The target is a biotin/lipoyl attachment protein from Cyclobacteriaceae.

Target sequence: MYKVTLGKQTVSVESTGNQYTVEGSPLEWDIRRIKENHFHILYKNRSLNLEVIGWDEPQKILRVKLNGRMAELEIKDPRDLLLEKLGIRDTRSSLHSDIKAPMPGLILKIPVTIGQSVAKGDTLLVLEAMKMENVIKSPQDGTIKAITVSQGQSVEKNQLLVQF

Starting minibinder, the first template: SNLEELSDEEFNEALSIIFRIAVDQREKYLEENGIEPGSEEGKEAFMKFLEFFMAMIVAYLEKN

Predicted structure:
């Protein structure tokens, strides 16, 4: 049983096999997969269109369109959400500090050094994969603690690259 | 509340709460069964995660 609380509302959802129960009653809906990444849902007199724009497995970031409205969804600590709403900006301690390769490839450049301070979005390294350059950017402000790879090195998916 | 009435920030926050619950369930399932995310089983688990995510959105809308 999973409980979802948004504002003052709490809803219980259970998954059993291929069925869902909402507040103890079977969920009666019509879900159709129009395309690989596009779902259409009918529920009573509501129509929902969910499009998956992108999924970043390492960072657990989901980009979707729900009825044409964009959302970028990521895992946030509830405490961090509260602090953000109150204007308190010290939320970086909950971010993942290790940077791992998103795919196998060749390290082309490492334009940062150990001890260097970086901001969110700064380039940490460039990876060649599938004949394309993939820029790996910092997910957070921080100081480089370790760099575990070298220019010209081949790396595997999920191999550690940079530590904060 | 009605999703159409939410600001962009409120809309993203509401969906993010639902997303966290769904992704936590998927991650637990993958770990318990030794499934790699990029495998065929991992892709199937991702589709079940999306279905669960949508079920929770509908459940929220039913209360409104």
């Amino acid at each position: 049983m999973y409980k979802v609380t948004l504002g003052k509302q709490t809803v219980s959802v259970e998954s059993t096999g291929n069925q869902y129960t909402v507040e103890g009653s079977p969920l009666e809906w019509d879900i159709r997969r129009i395309k690989e990444n596009h779902f259409h849902i009918l529920y009573k007199n509501r129509s929902l269109n969910l499009e998956v724009i992108g999924w970043d497995e390492p960072q657990k970031i989901l980009r979707v369109k729900l009825n044409g409205r964009m959302a970028e969804l990521e895992i946030k600590d509830p405490r961090d959400l509260l602090l953000e709403k109150l204007g308190i900006r010290d939320t970086r301690s909950s971010l993942h500090s290790d940077i791992k390769a998103p795919m196998p490839g060749l390290i082309l450049k490492i334009p940062v050094t150990i001890g260097q301070s970086v901001a969110k979005g700064d380039t940490l390294l460039v990876l060649e994969a599938m004949k394309m350059e993939n820029v790996i950017k910092s997910p957070q402000d921080g100081t480089i603690k370790a760099i575990t790879v070298s220019q010209g090195q081949s790396v595997e998916k999920n191999q550690l690259l940079v530590q904060f | 509340s009605n999703l159409e009435e939410l600001s962009d920030e409120e809309f993203n926050e509401a969906l993010s709460i639902i997303f966290r619950i769904a992704v936590d369930q998927r991650e637990k399932y993958l770990e318990e069964n030794g499934i790699e995310p990029g495998s065929e089983e991992g892709k199937e688990a991702f589709m079940k995660f999306l279905e669960f995510f949508m079920a929770m959105i509908v459940a929220y809308l039913e209360k409104n």

All structures and changes in binding described here come from computation, not from measurement.

## Trial 1: M56L

What does M56L, in the binder's second helix, do?

Result: Predicted binding is stronger, and M56L joins the template. Methionine touches target V4 and V13, whereas leucine here touches only V13. The contacts do not explain the gain, though a less flexible hydrophobic side chain may suit this valine patch.

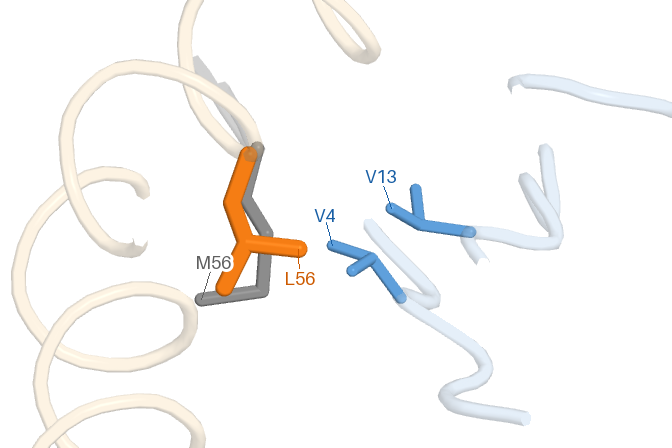
M56L, with the old side chain in gray, the new one in orange, and target V4 and V13 in blue. Throughout, dashed lines are the polar contacts of just the one model drawn; the text goes by what most predictions agree on, which may be fewer bonds.

## Trial 2: F19Y and F52L

What if the first helix takes F19Y and the second F52L?

Result: Predicted binding is about the same, so neither is kept. Tyrosine retains phenylalanine's contacts around target W55, L62 and L73 and adds a hydrogen bond to the backbone of target K60. The smaller leucine still reaches target Y2 and Y20.

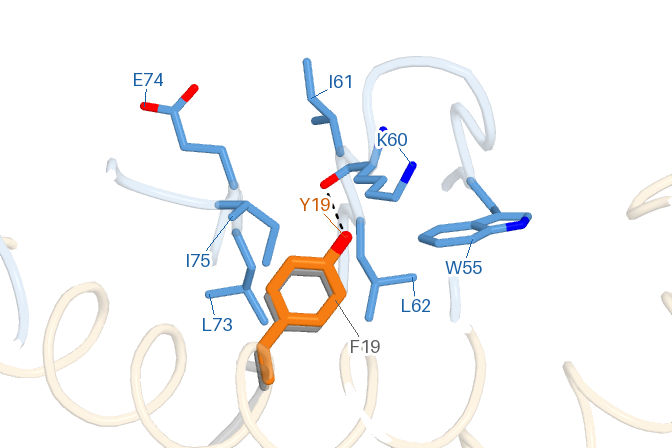
F19Y among target W55, K60, L62 and L73.

## Trial 3: Q25E

Does adding a negative charge to the first helix with Q25E matter?

Result: There is little change in predicted binding, and the template stays. Glutamine and glutamate are similar in shape, and each rests against target Y2 and hydrogen-bonds to it.

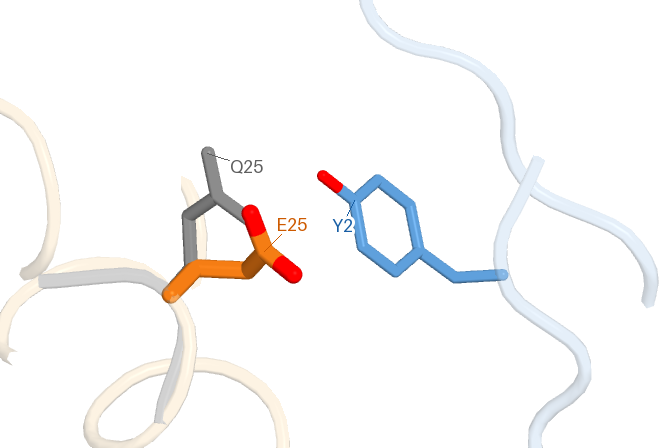
Q25E beside target Y2.

## Trial 4: Q25E and K43R

What happens when Q25E comes with K43R, in the second helix?

Result: Predicted binding holds level, and neither is adopted. Glutamate again preserves the hydrogen bond to target Y2, while neither lysine nor arginine at binder position 43 makes lasting contact with the target.

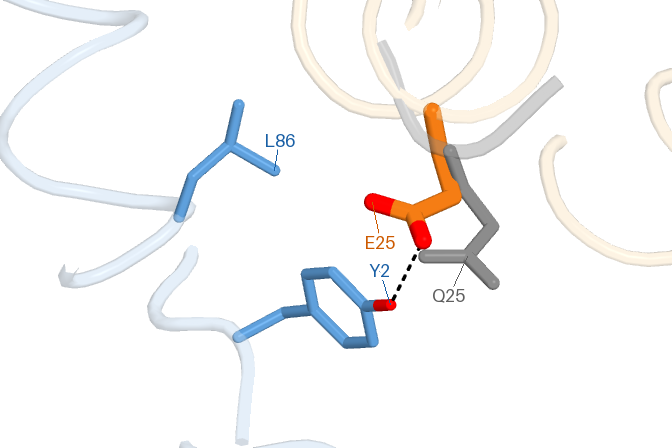
Q25E with target Y2 and L86.

## Trial 5: E27Q and M54D

How does the binder fare with E27Q in the first helix and M54D in the second?

Result: Predicted binding is much weaker, and both are dropped. In the template, binder E27 forms a salt bridge with target K60, and M54 nestles among target W29, I31, F39, I41 and L50. The variant cannot be placed reliably, so its contacts are unknown. Burying a charge in that hydrophobic pocket is a plausible cause, but the mutations are not tested separately.

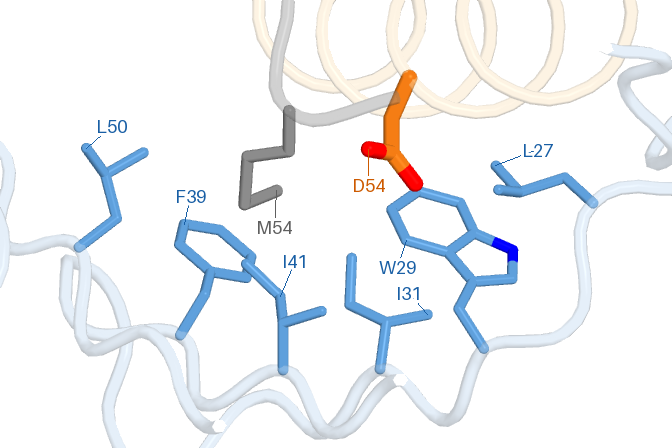
M54D, overlaid on the template's pose, among target W29, I31, F39, I41 and L50.

## Trial 6: L3E, M47R and I57V

What follows from L3E in the N-terminal loop, plus M47R and I57V in the second helix?

Result: The set is discarded, with far weaker predicted binding. The binder's loop loses its backbone hydrogen bonds to target R69. Arginine, replacing a loosely engaged methionine, forms a salt bridge with target E36 but sits near the like-charged target R33. Valine gives up isoleucine's faint contact with target L48 and L66. Any of these could contribute.

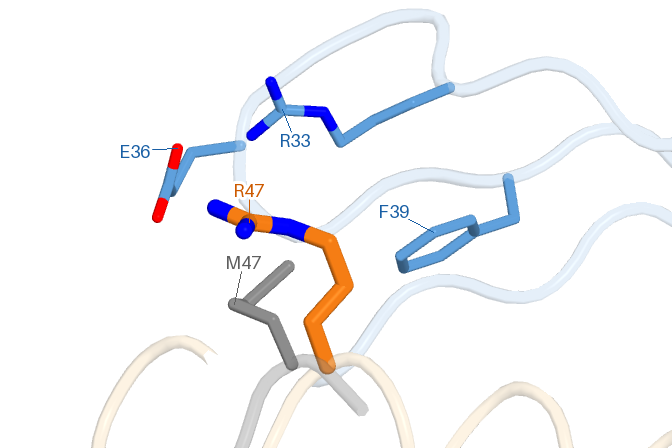
M47R near target R33, E36 and F39.

## Trial 7: L6M and V23L

What do two hydrophobic swaps, L6M in the N-terminal loop and V23L in the first helix, bring?

Result: They give stronger predicted binding, and both enter the template. Binder position 6 keeps its backbone hydrogen bond to target R69. Where valine meets only target I75, leucine also reaches W55 and K60. That wider coverage may help, although its share is not isolated.

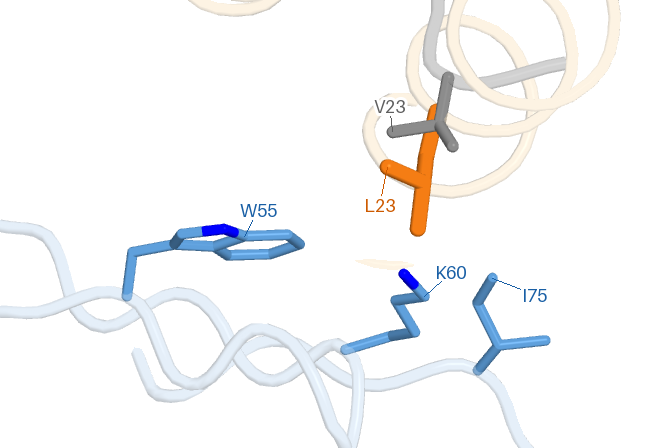
V23L with target W55, K60 and I75.

## Trial 8: F11Y, R26M and G38E

What about F11Y and R26M in the first helix, with G38E in the connecting loop?

Result: Predicted binding becomes much weaker, so the template stands. Tyrosine gains a hydrogen bond to the backbone of target R69 but loses phenylalanine's contact with target L66. Methionine forfeits the salt bridge to target E57, and glutamate newly touches target K85. The lost packing and charge pairing may outweigh the additions.

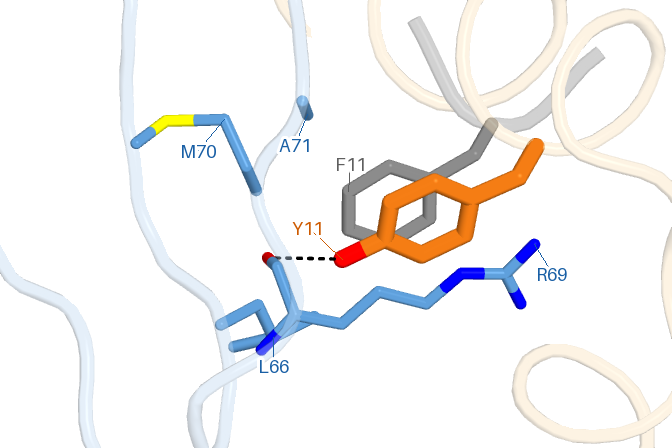
F11Y beside target L66, R69 and A71.

## Trial 9: M6P

How does the N-terminal loop respond to M6P?

Result: Predicted binding is weaker, and methionine stays. Binder positions 3, 6 and 7 lose their backbone hydrogen bonds to target R69, and binder F11 leaves target A71. Proline restricts the backbone and lacks an amide hydrogen, so it may force an unfavorable loop shape.

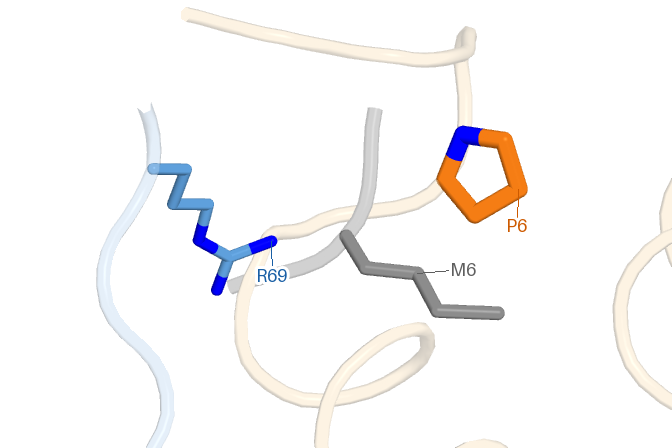
M6P near target R69.

## Trial 10: M6D and F52L

And if that loop takes M6D, alongside F52L in the second helix?

Result: Predicted binding is essentially unchanged, as is the template. Leucine preserves the contacts with target Y2 and Y20. The loop again loses its hydrogen bonds to target R69, so that loss alone may not explain proline's effect. New packing of binder F53 and I57 against target L62 and L48, respectively, might compensate here.

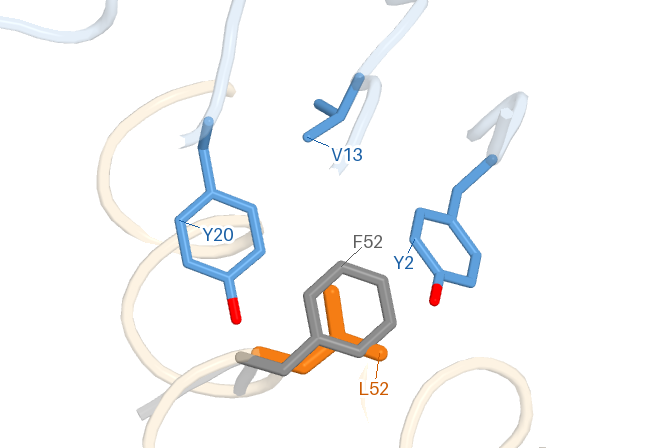
F52L with target Y2, V13 and Y20.

## Trial 11: E51R, F52W and E62G

What comes of E51R, F52W and E62G, all in the second helix?

Result: Much weaker predicted binding rules the set out. Tryptophan extends its reach to target V13 and S15, but arginine only grazes target Y20 and W29, where glutamate packs. Glycine gives up most contact with target Y43 and K44 and may also destabilize the helix. No single mutation can be blamed.

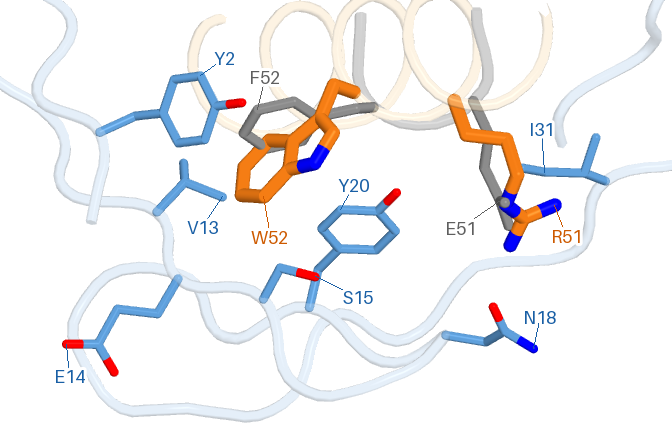
F52W and E51R near target Y2, V13, S15, N18 and Y20.

## Trial 12: L15A, A59Y and E62Y

How does L15A in the first helix combine with A59Y and E62Y in the second?

Result: Predicted binding is weaker, and none carries forward. The tyrosines add contacts with target V11, R46 and L48, but alanine cannot reach target L66 as leucine does, and binder L61 loses target Y43 and L48. The added rings may not make up for that lost hydrophobic packing.

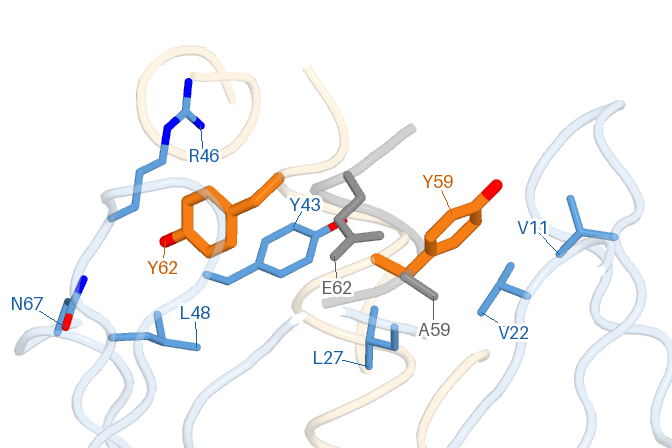
E62Y and A59Y, with the old binder overlaid on the new pose, near target V11, V22, Y43, R46 and L48.

## Trial 13: F19Y and E51F

What if F19Y is paired with E51F, in the second helix?

Result: Predicted binding stays about level, and the template is retained. Tyrosine again hydrogen-bonds to the backbone of target K60, though it loses target I75. Binder position 51 shifts from target Y20 and W29 to I31 and F39, perhaps an even trade.

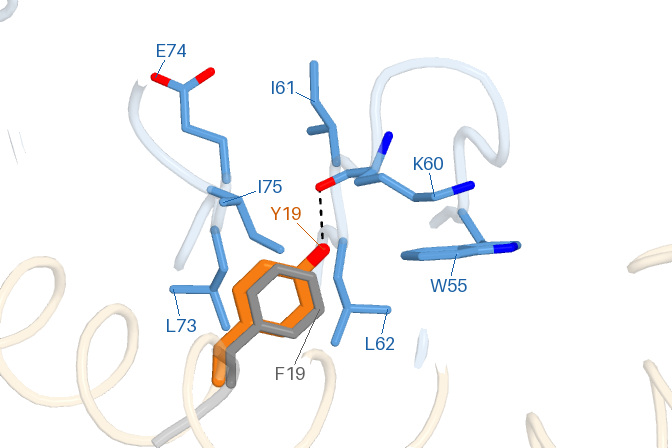
F19Y beside target W55, K60, L73 and I75.

## Trial 14: D8N

Does removing a charge from the first helix with D8N make a difference?

Result: Predicted binding barely moves, and aspartate remains. Its salt bridge with target R69 becomes a hydrogen bond from asparagine, suggesting that a neutral polar partner suffices.

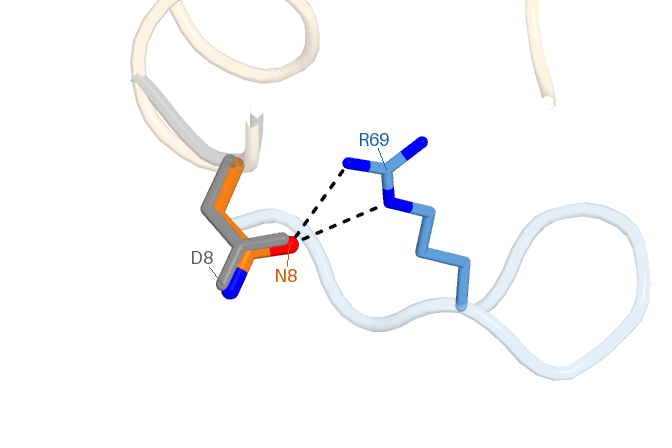
D8N beside target R69, with the old binder overlaid on the new pose.

## Trial 15: L3F, F19Y and Q25E

What happens when L3F, in the N-terminal loop, accompanies F19Y and Q25E?

Result: Predicted binding is stronger, and all three join the template. Binder F3 keeps the backbone hydrogen bond to target R69 and adds packing against target L66. Binder Y19 bonds to the backbone of target K60, and E25 makes a hydrogen bond to target Y2 that glutamine lacks in the outgoing template. Earlier trials with F19Y or Q25E show no gain, which points to L3F or the combination.

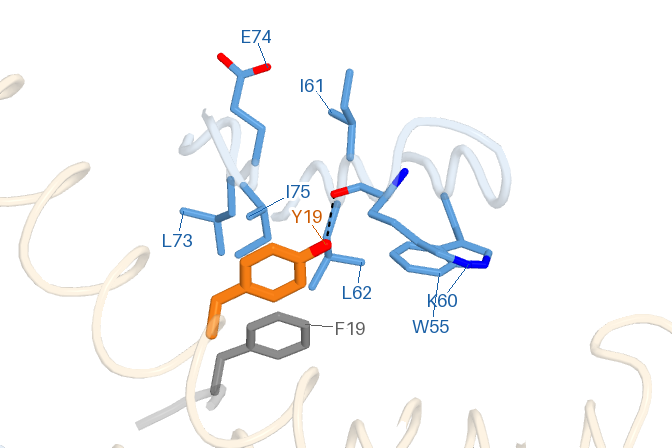
F19Y surrounded by target W55, K60, L62, L73 and I75.

## Trial 16: S7A and E51D

What is the effect of S7A in the N-terminal loop with E51D in the second helix?

Result: The pair makes predicted binding far weaker and is set aside. Alanine keeps the backbone hydrogen bond to target R69, while the shorter aspartate only brushes target W29, against which glutamate packs. Aspartate's lower helix preference or the loss of a serine helix cap could matter, but the contacts hardly explain so large a drop.

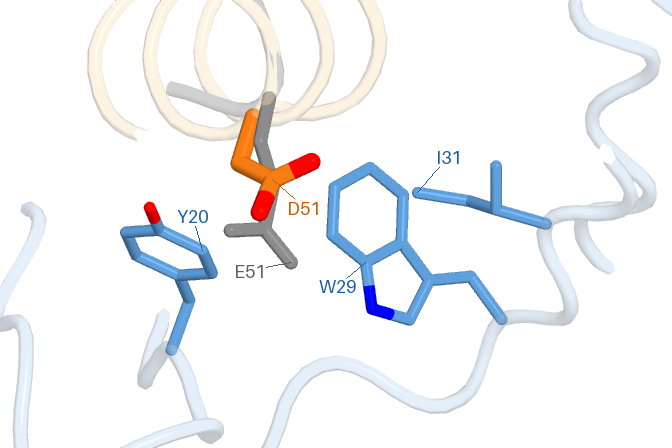
E51D near target Y20, W29 and I31.

## Trial 17: Y19F and E25I

What if the first helix sheds polar groups through Y19F and E25I?

Result: Predicted binding is much weaker, and neither is kept. Both side chains still touch the target, but the hydrogen bonds to its K60 backbone and to Y2 disappear. Since phenylalanine serves at binder position 19 in earlier templates, E25I is the likelier cause, though it is not tested alone.

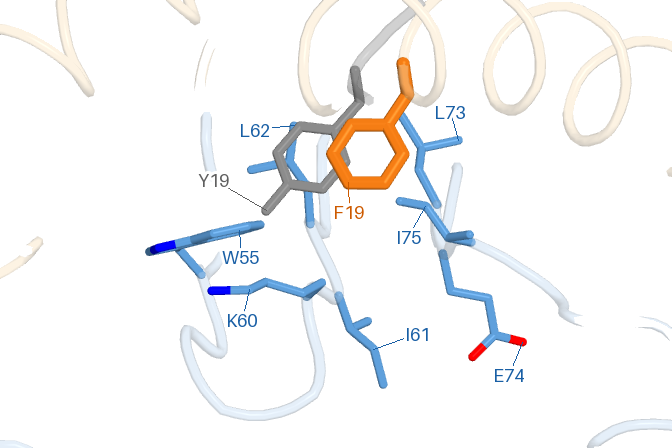
Y19F among target W55, K60, L62 and L73.

## The overall best design

The template from trial 15 carries L3F, L6M, F19Y, V23L, Q25E and M56L, and its predicted binding is much stronger than the starting design's.

Final sequence: SNFEEMSDEEFNEALSIIYRIALDEREKYLEENGIEPGSEEGKEAFMKFLEFFMALIVAYLEKN

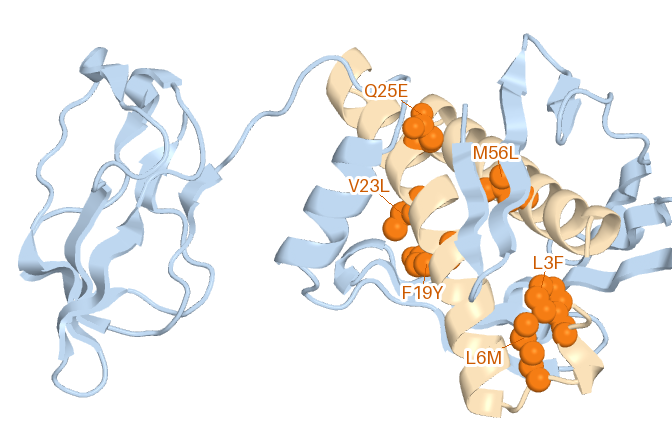
The final complex, with the target in pale blue, the binder in pale orange and the mutated side chains as orange spheres.

## What does this target want from a binder?

The predictions favor a broad hydrophobic face across both helices. Binder F3, F11 and L15 cover target L66, Y19 and L23 meet target I75, M54 fills the pocket by target W29 and F39, and L56 lies against target V4 and V13. Only M56L shows a gain on its own.

Around that face, they favor glutamate or glutamine at binder position 25 for target Y2, and aspartate or asparagine at position 8 for target R69. Binder position 19 appears to accept phenylalanine or tyrosine, and position 52 phenylalanine or leucine.

They disfavor proline at binder position 6. Less certainly, because these changes come in combinations, they also argue against a charge at 3, 47 or 54, a shorter side chain at 15 or 51, isoleucine at 25, glycine at 62, and losing the salt bridge between binder R26 and target E57.